Target, ribosome maturation factor RimP from Bacteroidales: MINREDMKKCAEQVLAGTGRLFLVDIEISKDNNIDITIESDKDSVTIDDCIWLSGVIGERFDRDMEDYELTVGSAGLDSPFKVPGQYAKAVGSMVEVKLKGGKKITGKLLQADEDGITLDYERLESAEGKKRKIRTEVTEKFGFETVNSVKYHISFE

Starting nanobody (both chains numbered sequentially): QVQLQESGGGLVQAGGSLRLSCAASGRTSSIYLYGWFRQAPGKEREFVAAILTVNGSKYDADSVKGRFAISRDNAKNTVYLQMNSLKPEDTAVYYCAAEASSPSEDEPGDPAYWGQGTQVTVSS

Here is the predicted structure of the unmutated complex.
């Protein structure tokens, strides 16, 4: 059986050497079907990036010693962020934030750090002395302990 | 507020190439996402490709990965779809789409803008 932590460490080291690619996720099934997800810190993962990483992994984890199927791909735009690099890349973009407790906020991601995210969004607030509501722009930091997920805001689906 | 106009469609033989263009006009500064969709006769509209305006990240549908490439010219507010190695299965009306930001705590829908579509026909 392929050791997930060995393959993860290998992928992280190799990707770090590129200066642009980073590991998002690695999943290994009981049948040794391996899915590695990567992303670029500036633009898009290319097919050549995927072929290259597949080759490096194949050299270090010999299929003659233990058989496996390897797929390398990029994270989808509709996938929740899993690693700090995805948050960093998304700064300036529109994101959907699902808070614990179920509230969903759509806004511009201004900053992400180890403690949480800072979001710029509009909130409906009551005008003083009136029943109608107005849209108020707010800037708010959400600690990760209050956040269920963050992903790009895409409404095409 | 935003108008999208596709061009570049036409008839092409299998194995050939076409480049679709989508010119955006109006209040384009709020657009954060451009996309291409297609609809073949008797099928539902399907996603083809998308590009984020801020960081240039792209996403392609599996059916066109390696063959189609979305790109954007910021100076002209124009989005392109380069289509290579065309197959008869790629025959469809191709639509340009855009999403403009509308930040909200309560999820009001962002305006989606759609072009009129351009026909691509790939003959065998």
């Amino acid at each position: 059986m392929i050791n997930r932590e060995d393959m993860k460490k290998c992928a992280e080291q190799v990707l770090a050497g590129t200066g642009r690619l980073f590991l998002v996720d690695i999943e290994i099934s009981k049948d040794n079907n391996i899915d590695i997800t990567i992303e670029s810190d500036k633009d898009s993962v290319t097919i050549d990036d995927c072929i290259w990483l597949s080759g490096v992994i194949g050299e270090r984890f010999d299929r003659d010693m233990e058989d496996y199927e390897l797929t390398v791909g990029s994270a989808g735009l509709d996938s929740p962020f899993k690693v700090p690099g995805q948050y960093a890349k998304a700064v300036g973009s529109m994101v959907e934030v699902k808070l614990k407790g179920g509230k969903k906020i759509t806004g511009k991601l201004l900053q992400a750090d180890e403690d949480g995210i800072t979001l710029d969004y509009e909130r409906l607030e009551s005008a003083e002395g009136k029943k109608r509501k107005i849209r108020t722009e707010v800037t708010e930091k959400f600690g990760f302990e209050t956040v269920n997920s963050v992903k790009y805001h895409i409404s095409f689906e | 507020q935003v108008q999208l106009q596709e061009s570049g469609g036409g008839l092409v033989q299998a194995g050939g190439s076409l480049r679709l263009s989508c010119a955006a006009s109006g209040r384009t500064s709020s657009i954060y996402l451009y996309g291409w969709f297609r609809q073949a006769p008797g099928k539902e509209r399907e996603f083809v490709a998308a590009i984020l305006t801020v960081n240039g990240s792209k996403y392609d549908a599996d059916s066109v990965k390696g063959r189609f490439a979305i790109s954007r010219d910021n100076a002209k507010n124009t989005v392109y779809l380069q289509m290579n190695s065309l197959k008869p299965e790629d025959t469809a009306v191709y639509y340009c789409a855009a999403e403009a930001s509308s930040p909200s705590e309560d999820e009001p829908g962002d305006p989606a803008y759609w072009g009129q579509g351009t026909q691509v026909t790939v003959s065998s």

Every structure and binding outcome here comes from computation, not from experiment.

## Variant 1: G35N, K58T, P103I, P108Q

Incorporating G35N, K58T, P103I and P108Q is predicted to reduce affinity sharply. In the starting design, binder Gly35 lies beside target Phe156, Lys58 meets target Ser44, Pro103 rests on target Met94 and Tyr121, and Pro108 has no lasting partner. The variant cannot be placed reliably, so no single mutation can be blamed. The starting design remains the template.

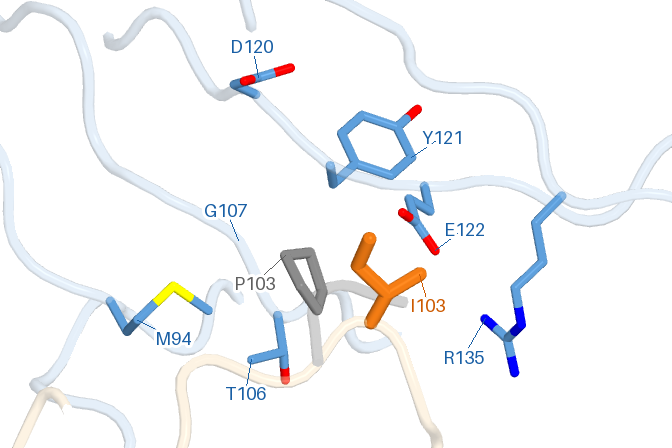
P103I laid onto the earlier pose near target Met94 and Tyr121, with the old side chain gray, the new one orange and target residues blue. In every panel, a dashed line is a polar contact in that particular model; only those that persist from model to model count as bonds in the text.

## Variant 2: V54A

The predicted effect of V54A on binding, judged against the template, is an improvement. In CDR2, valine contacts target Gly92, while alanine meets both Gly92 and Ser93. The smaller side chain may fit this strand better, although binder Tyr32 and Glu99 lose hydrogen bonds. V54A enters the template.

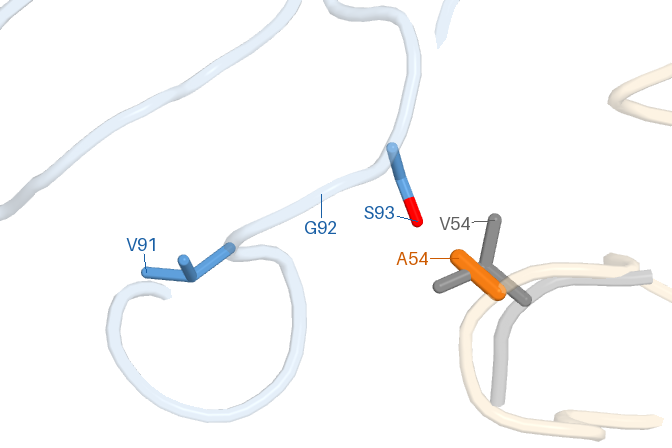
V54A beside target Val91, Gly92 and Ser93.

## Variant 3: E99T

Introduced into the template, E99T produces a gain in modelled binding. The CDR3 glutamate hydrogen-bonds to the backbone of target Ser155 and Phe156. Threonine keeps the Ser155 bond, and binder Ala50 now meets Phe156. Removing a negative charge near the target's acidic C-terminus plausibly helps. E99T is kept.

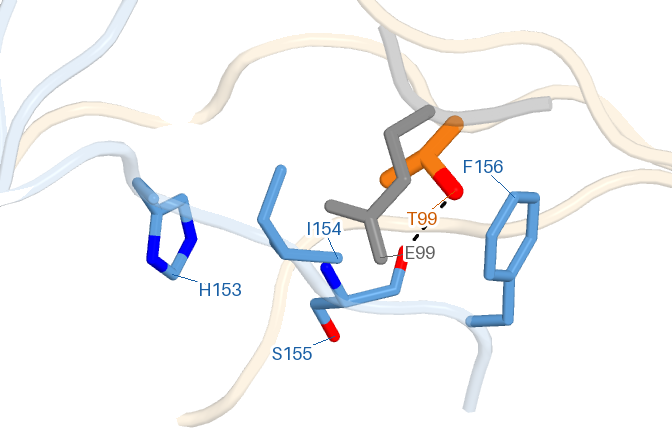
E99T beside target Ser155 and Phe156.

## Variant 4: Y32S, G35T, L52F, Y59H

Incorporating Y32S, G35T, L52F and Y59H is expected to weaken binding greatly. In the template's CDR1, Tyr32 lies against target Met94 and His153, with Gly35 near target Phe156. In CDR2, Leu52 and Tyr59 share target Leu77. No dependable pose emerges, and the set is dropped. This variant and the first both replace Gly35, so crowding there is possible but unproven.

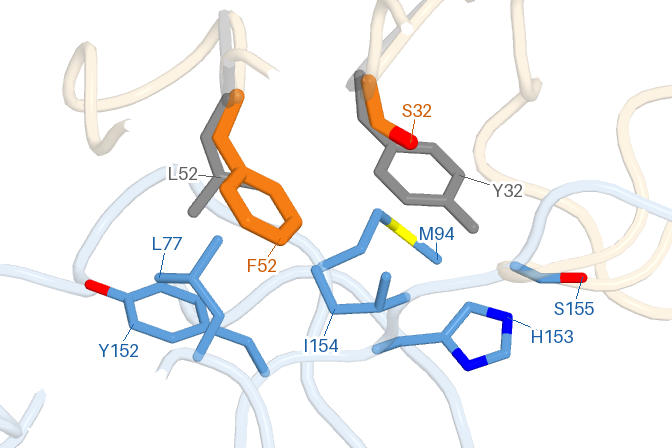
L52F and Y32S laid onto the earlier pose, near target Leu77, Met94, Tyr152 and His153.

## Variant 5: A112V

The computed effect of A112V is stronger binding. Alanine at this CDR3 position contacts target Phe156, and valine reaches Glu157 as well, probably covering more of the target's tail. A112V is carried forward.

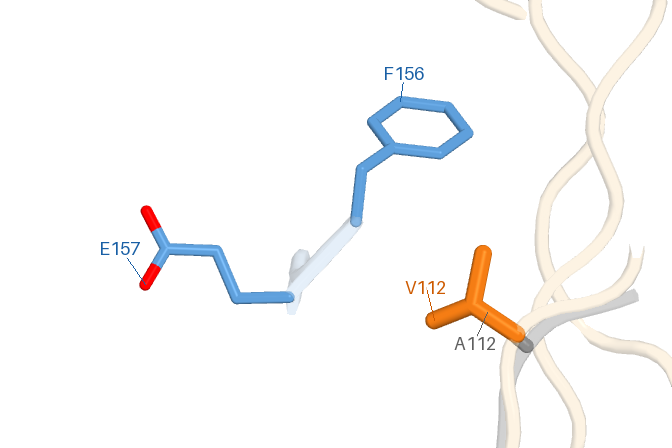
A112V beside target Phe156 and Glu157.

## Variant 6: Y32R, L33M, A50I, P103S

Introduced together, Y32R, L33M, A50I and P103S produce a predicted loss in binding. Arg32 keeps target Met94 and bonds to the His153 backbone, but lacks the tyrosine's packing against that histidine. Met33 retains leucine's partners, Ile50 adds target Leu77, and Ser103 gives up target Met94 and Tyr121. The binder also shifts, further obscuring the cause. The template stands.

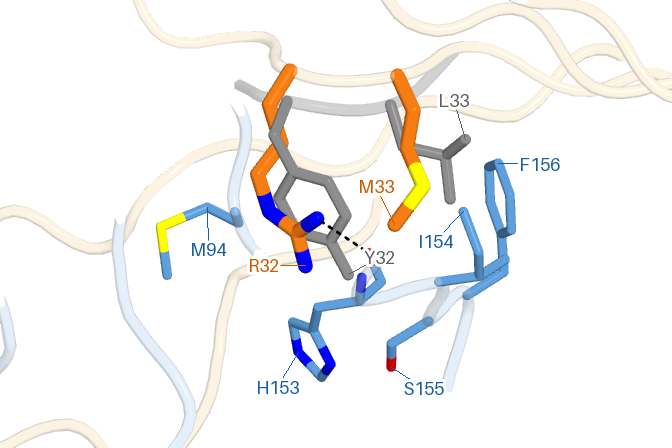
L33M and Y32R near target Met94, His153, Ile154 and Phe156.

## Variant 7: S104D

Incorporating S104D is predicted to leave affinity about the same. The CDR3 serine's main chain bonds to that of target Thr106, whereas aspartate only grazes target Arg135. That bond appears dispensable, and the mutation is not adopted.

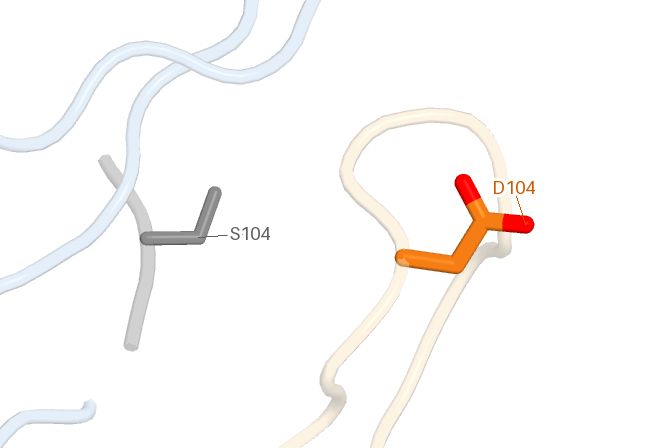
S104D, with the old binder laid onto the new pose and no target residue close enough to draw.

## Variant 8: Y59F, T99R, P103Q, P108L

The modelled effect of Y59F, T99R, P103Q and P108L is an improvement in binding. Where Tyr59 met only target Leu77, Phe59 also contacts Gly76, Tyr152 and Ile154, a largely nonpolar patch. Arg99 keeps the bond to the target's Ser155 backbone and adds one to the Glu157 backbone. Gln103 leaves target Met94 and Tyr121, while Leu108, unlike proline, lies across target Glu122, Arg123, Leu124 and Arg135.

The binder settles differently, bringing its Phe47 to target Leu77 and its CDR3 backbone into hydrogen bonds with target Arg135. Credit cannot be divided among the mutations, and all four enter the template.

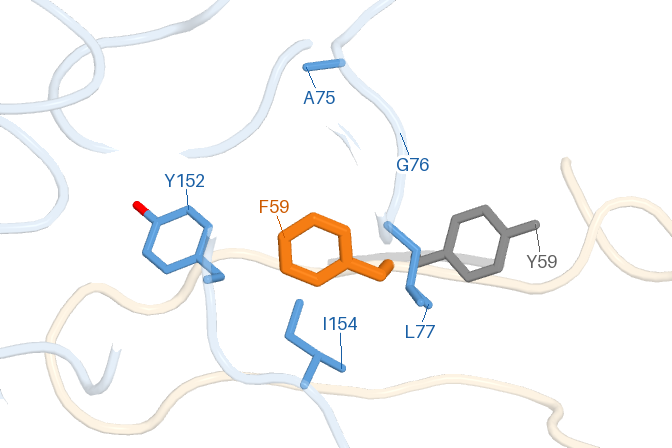
Y59F among target Gly76, Leu77, Tyr152 and Ile154.

## Variant 9: A54N

Placed in the template, A54N produces no net change in predicted binding. Alanine touches target Ser93. Asparagine adds contact with Gly92 and hydrogen bonds to Ser93 and the Val91 backbone, which may only repay the cost of stripping water from its amide. Ala54 stays.

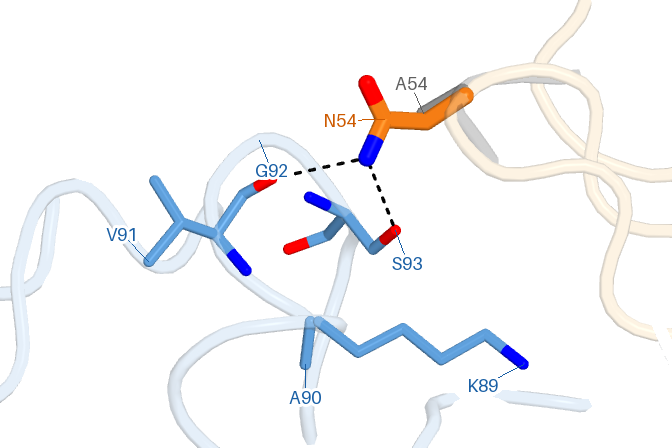
A54N beside target Val91, Gly92 and Ser93.

## Variant 10: R99L

Incorporating R99L is expected to reduce affinity. Leucine's side chain cannot replace arginine's hydrogen bonds to the backbone of target Ser155 and Glu157, and it merely brushes His153 and Ser155. The site seems to prefer a hydrogen-bond donor, and Arg99 stays.

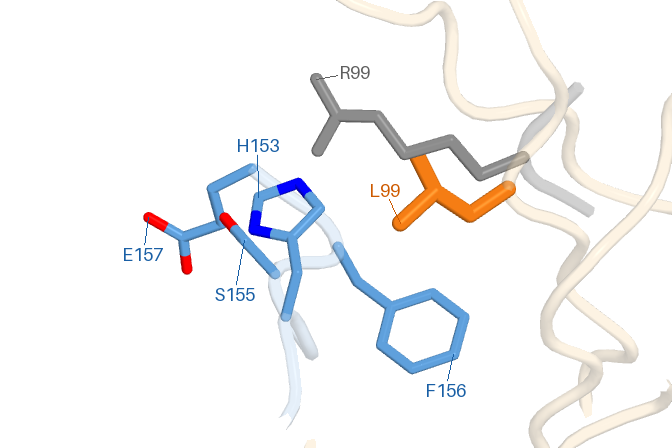
R99L near target His153, Ser155 and Glu157.

## Variant 11: A97G

The computed effect of A97G on binding is neutral. Removing this CDR3 methyl group loosens contact with target Phe156, but binder Trp114 now meets the ring and may compensate. The template keeps Ala97.

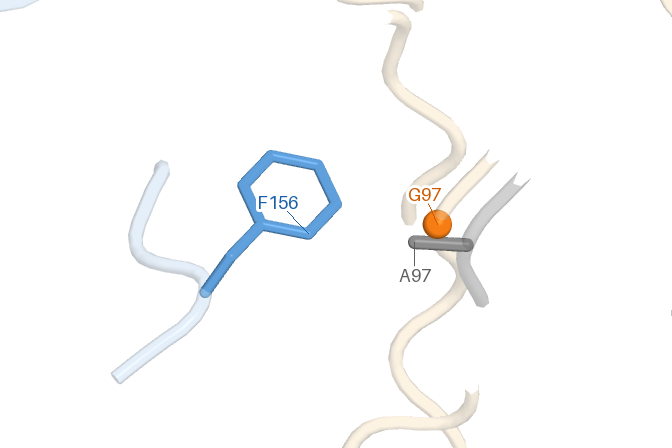
A97G beside target Phe156.

## Variant 12: D110A

Introduced into the template, D110A produces a loss in modelled binding. The CDR3 aspartate forms a salt bridge with target Arg135, while alanine finds no stable partner. Binder Glu105 gains a salt bridge to target Lys130, apparently too little to make up for it. Asp110 is retained.

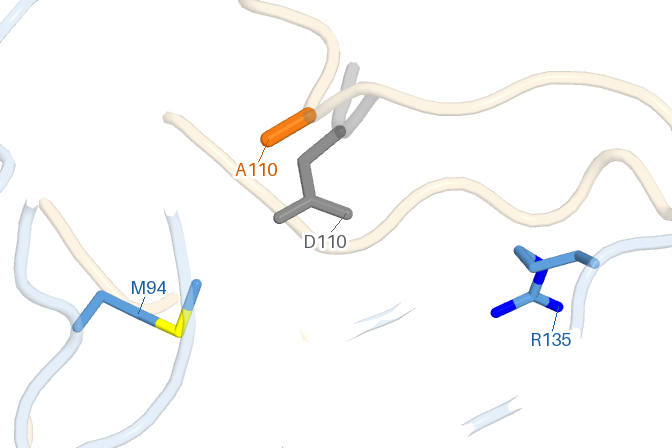
D110A near target Met94 and Arg135.

## Variant 13: K58V

Incorporating K58V is not expected to alter affinity. Lysine and valine alike only skim target Ser44, suggesting that this CDR2 side chain contributes little. The template is unchanged.

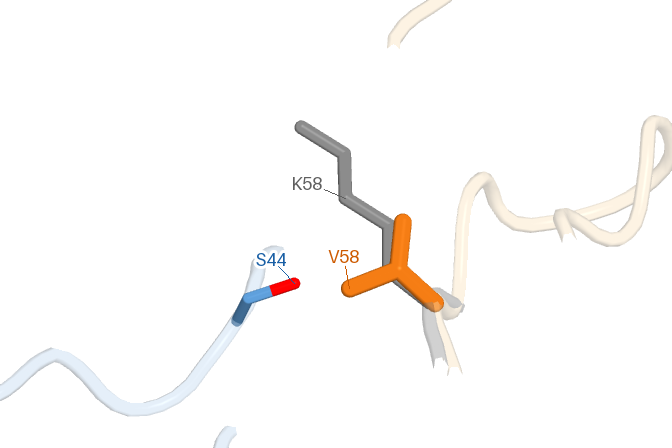
K58V near target Ser44.

## Variant 14: D106E

Judged against the template, the predicted effect of D106E is neutral. The CDR3 aspartate sits loosely by target Leu124, Lys133 and Arg135, and the longer glutamate reaches a salt bridge with target Arg132. Exposure to water may make this pair worth little. Asp106 stays.

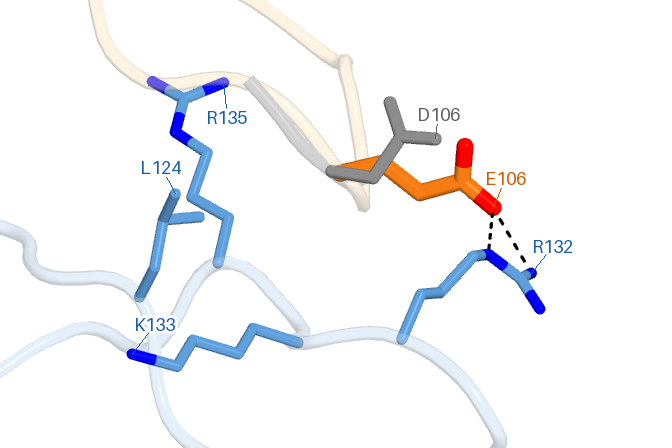
D106E near target Leu124, Arg132, Lys133 and Arg135.

## Variant 15: L33N, F59Y, L108P, V112A

Introduced together, L33N, F59Y, L108P and V112A lower computed binding. Asn33 trades nonpolar contact with target Ile154 for a bond to the His153 backbone. Tyr59 loses target Tyr152, Pro108 surrenders leucine's contacts apart from a trace of target Arg135, and Ala112 still meets target Phe156. Three mutations undo adopted changes, and reduced packing is a likely shared cause. None is kept.

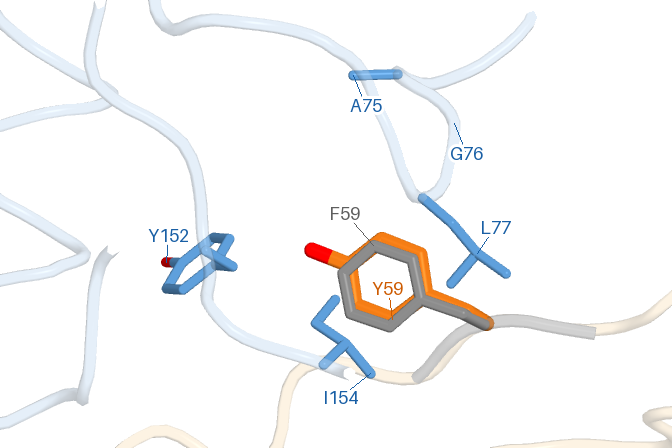
F59Y among target Gly76, Leu77, Tyr152 and Ile154.

## Variant 16: R99K

Incorporating R99K leaves predicted affinity essentially unchanged. Lysine preserves the bonds to the backbone of target Ser155 and Glu157 and adds one to His153, while binder Ser57 loses its bond to target Lys89. Either long, positive donor seems to serve, and Arg99 remains.

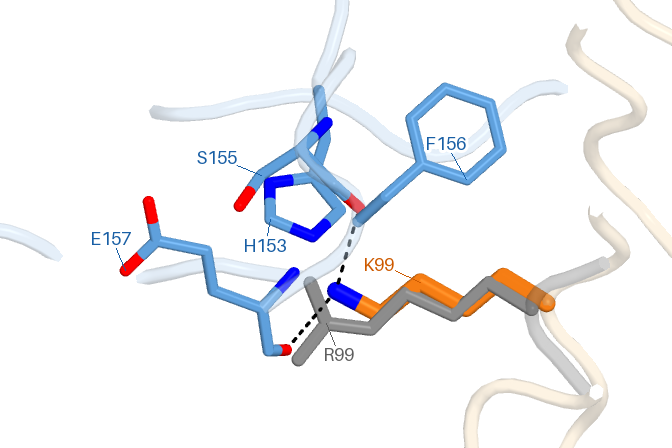
R99K near target His153, Ser155 and Glu157.

## Variant 17: Y34N

The modelled effect of Y34N on binding is neutral. Both residues make only marginal contact from CDR1 to target Phe156, so there is probably little to gain or lose. Tyr34 stays.

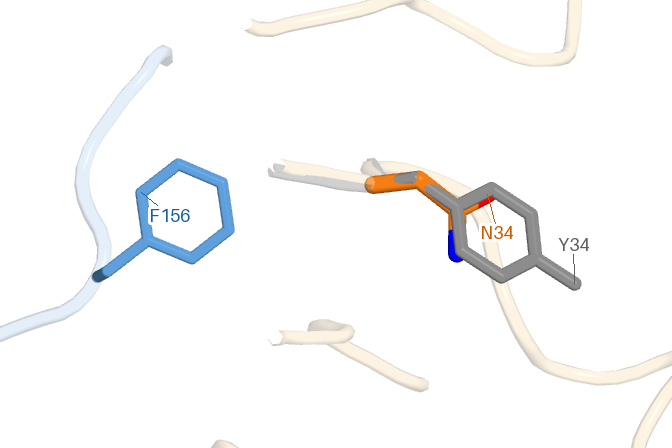
Y34N near target Phe156.

## Final design

The best design is variant 8, predicted to bind far better than the start. It carries V54A, Y59F, E99R (by way of threonine), P103Q, P108L and A112V.

Final sequence: QVQLQESGGGLVQAGGSLRLSCAASGRTSSIYLYGWFRQAPGKEREFVAAILTANGSKFDADSVKGRFAISRDNAKNTVYLQMNSLKPEDTAVYYCAARASSQSEDELGDPVYWGQGTQVTVSS

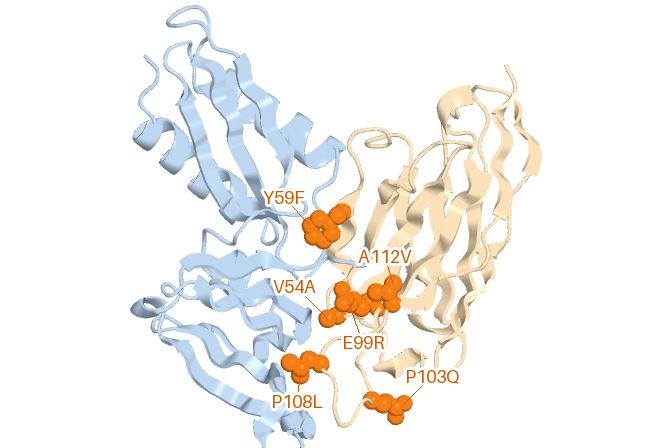
The final complex, with the target pale blue, the binder pale orange and side chains that differ from the start as orange spheres.

## What RimP wants from a binder

The predictions favor nonpolar cover for the target's C-terminal tail and the patch beside it. Binder Leu33, Phe37, Ala97 and Val112 surround target Phe156, with valine preferred to alanine at 112. Binder Phe59 spans target Leu77, Tyr152 and Ile154, and binder Leu108 covers a separate surface around target Leu124 and Arg135. Those two choices are supported only as parts of combined changes.

Among polar contacts, the predictions favor arginine or lysine at binder position 99, donating hydrogen bonds to the tail's backbone, and aspartate at 110, paired with target Arg135. The CDR3 backbone also holds that arginine, while binder Asn55 and Ser57 bond to target Lys89. At binder position 54, alanine improves on valine, and asparagine does about as well as alanine.

The models disfavor glutamate or leucine at 99 and alanine at 110. Replacing binder Gly35 or Tyr32 deserves caution, though neither is tested alone. Extra polar contacts from positions 54 and 106 bring no predicted gain, so a new hydrogen bond or salt bridge is not by itself a reason to keep a mutation.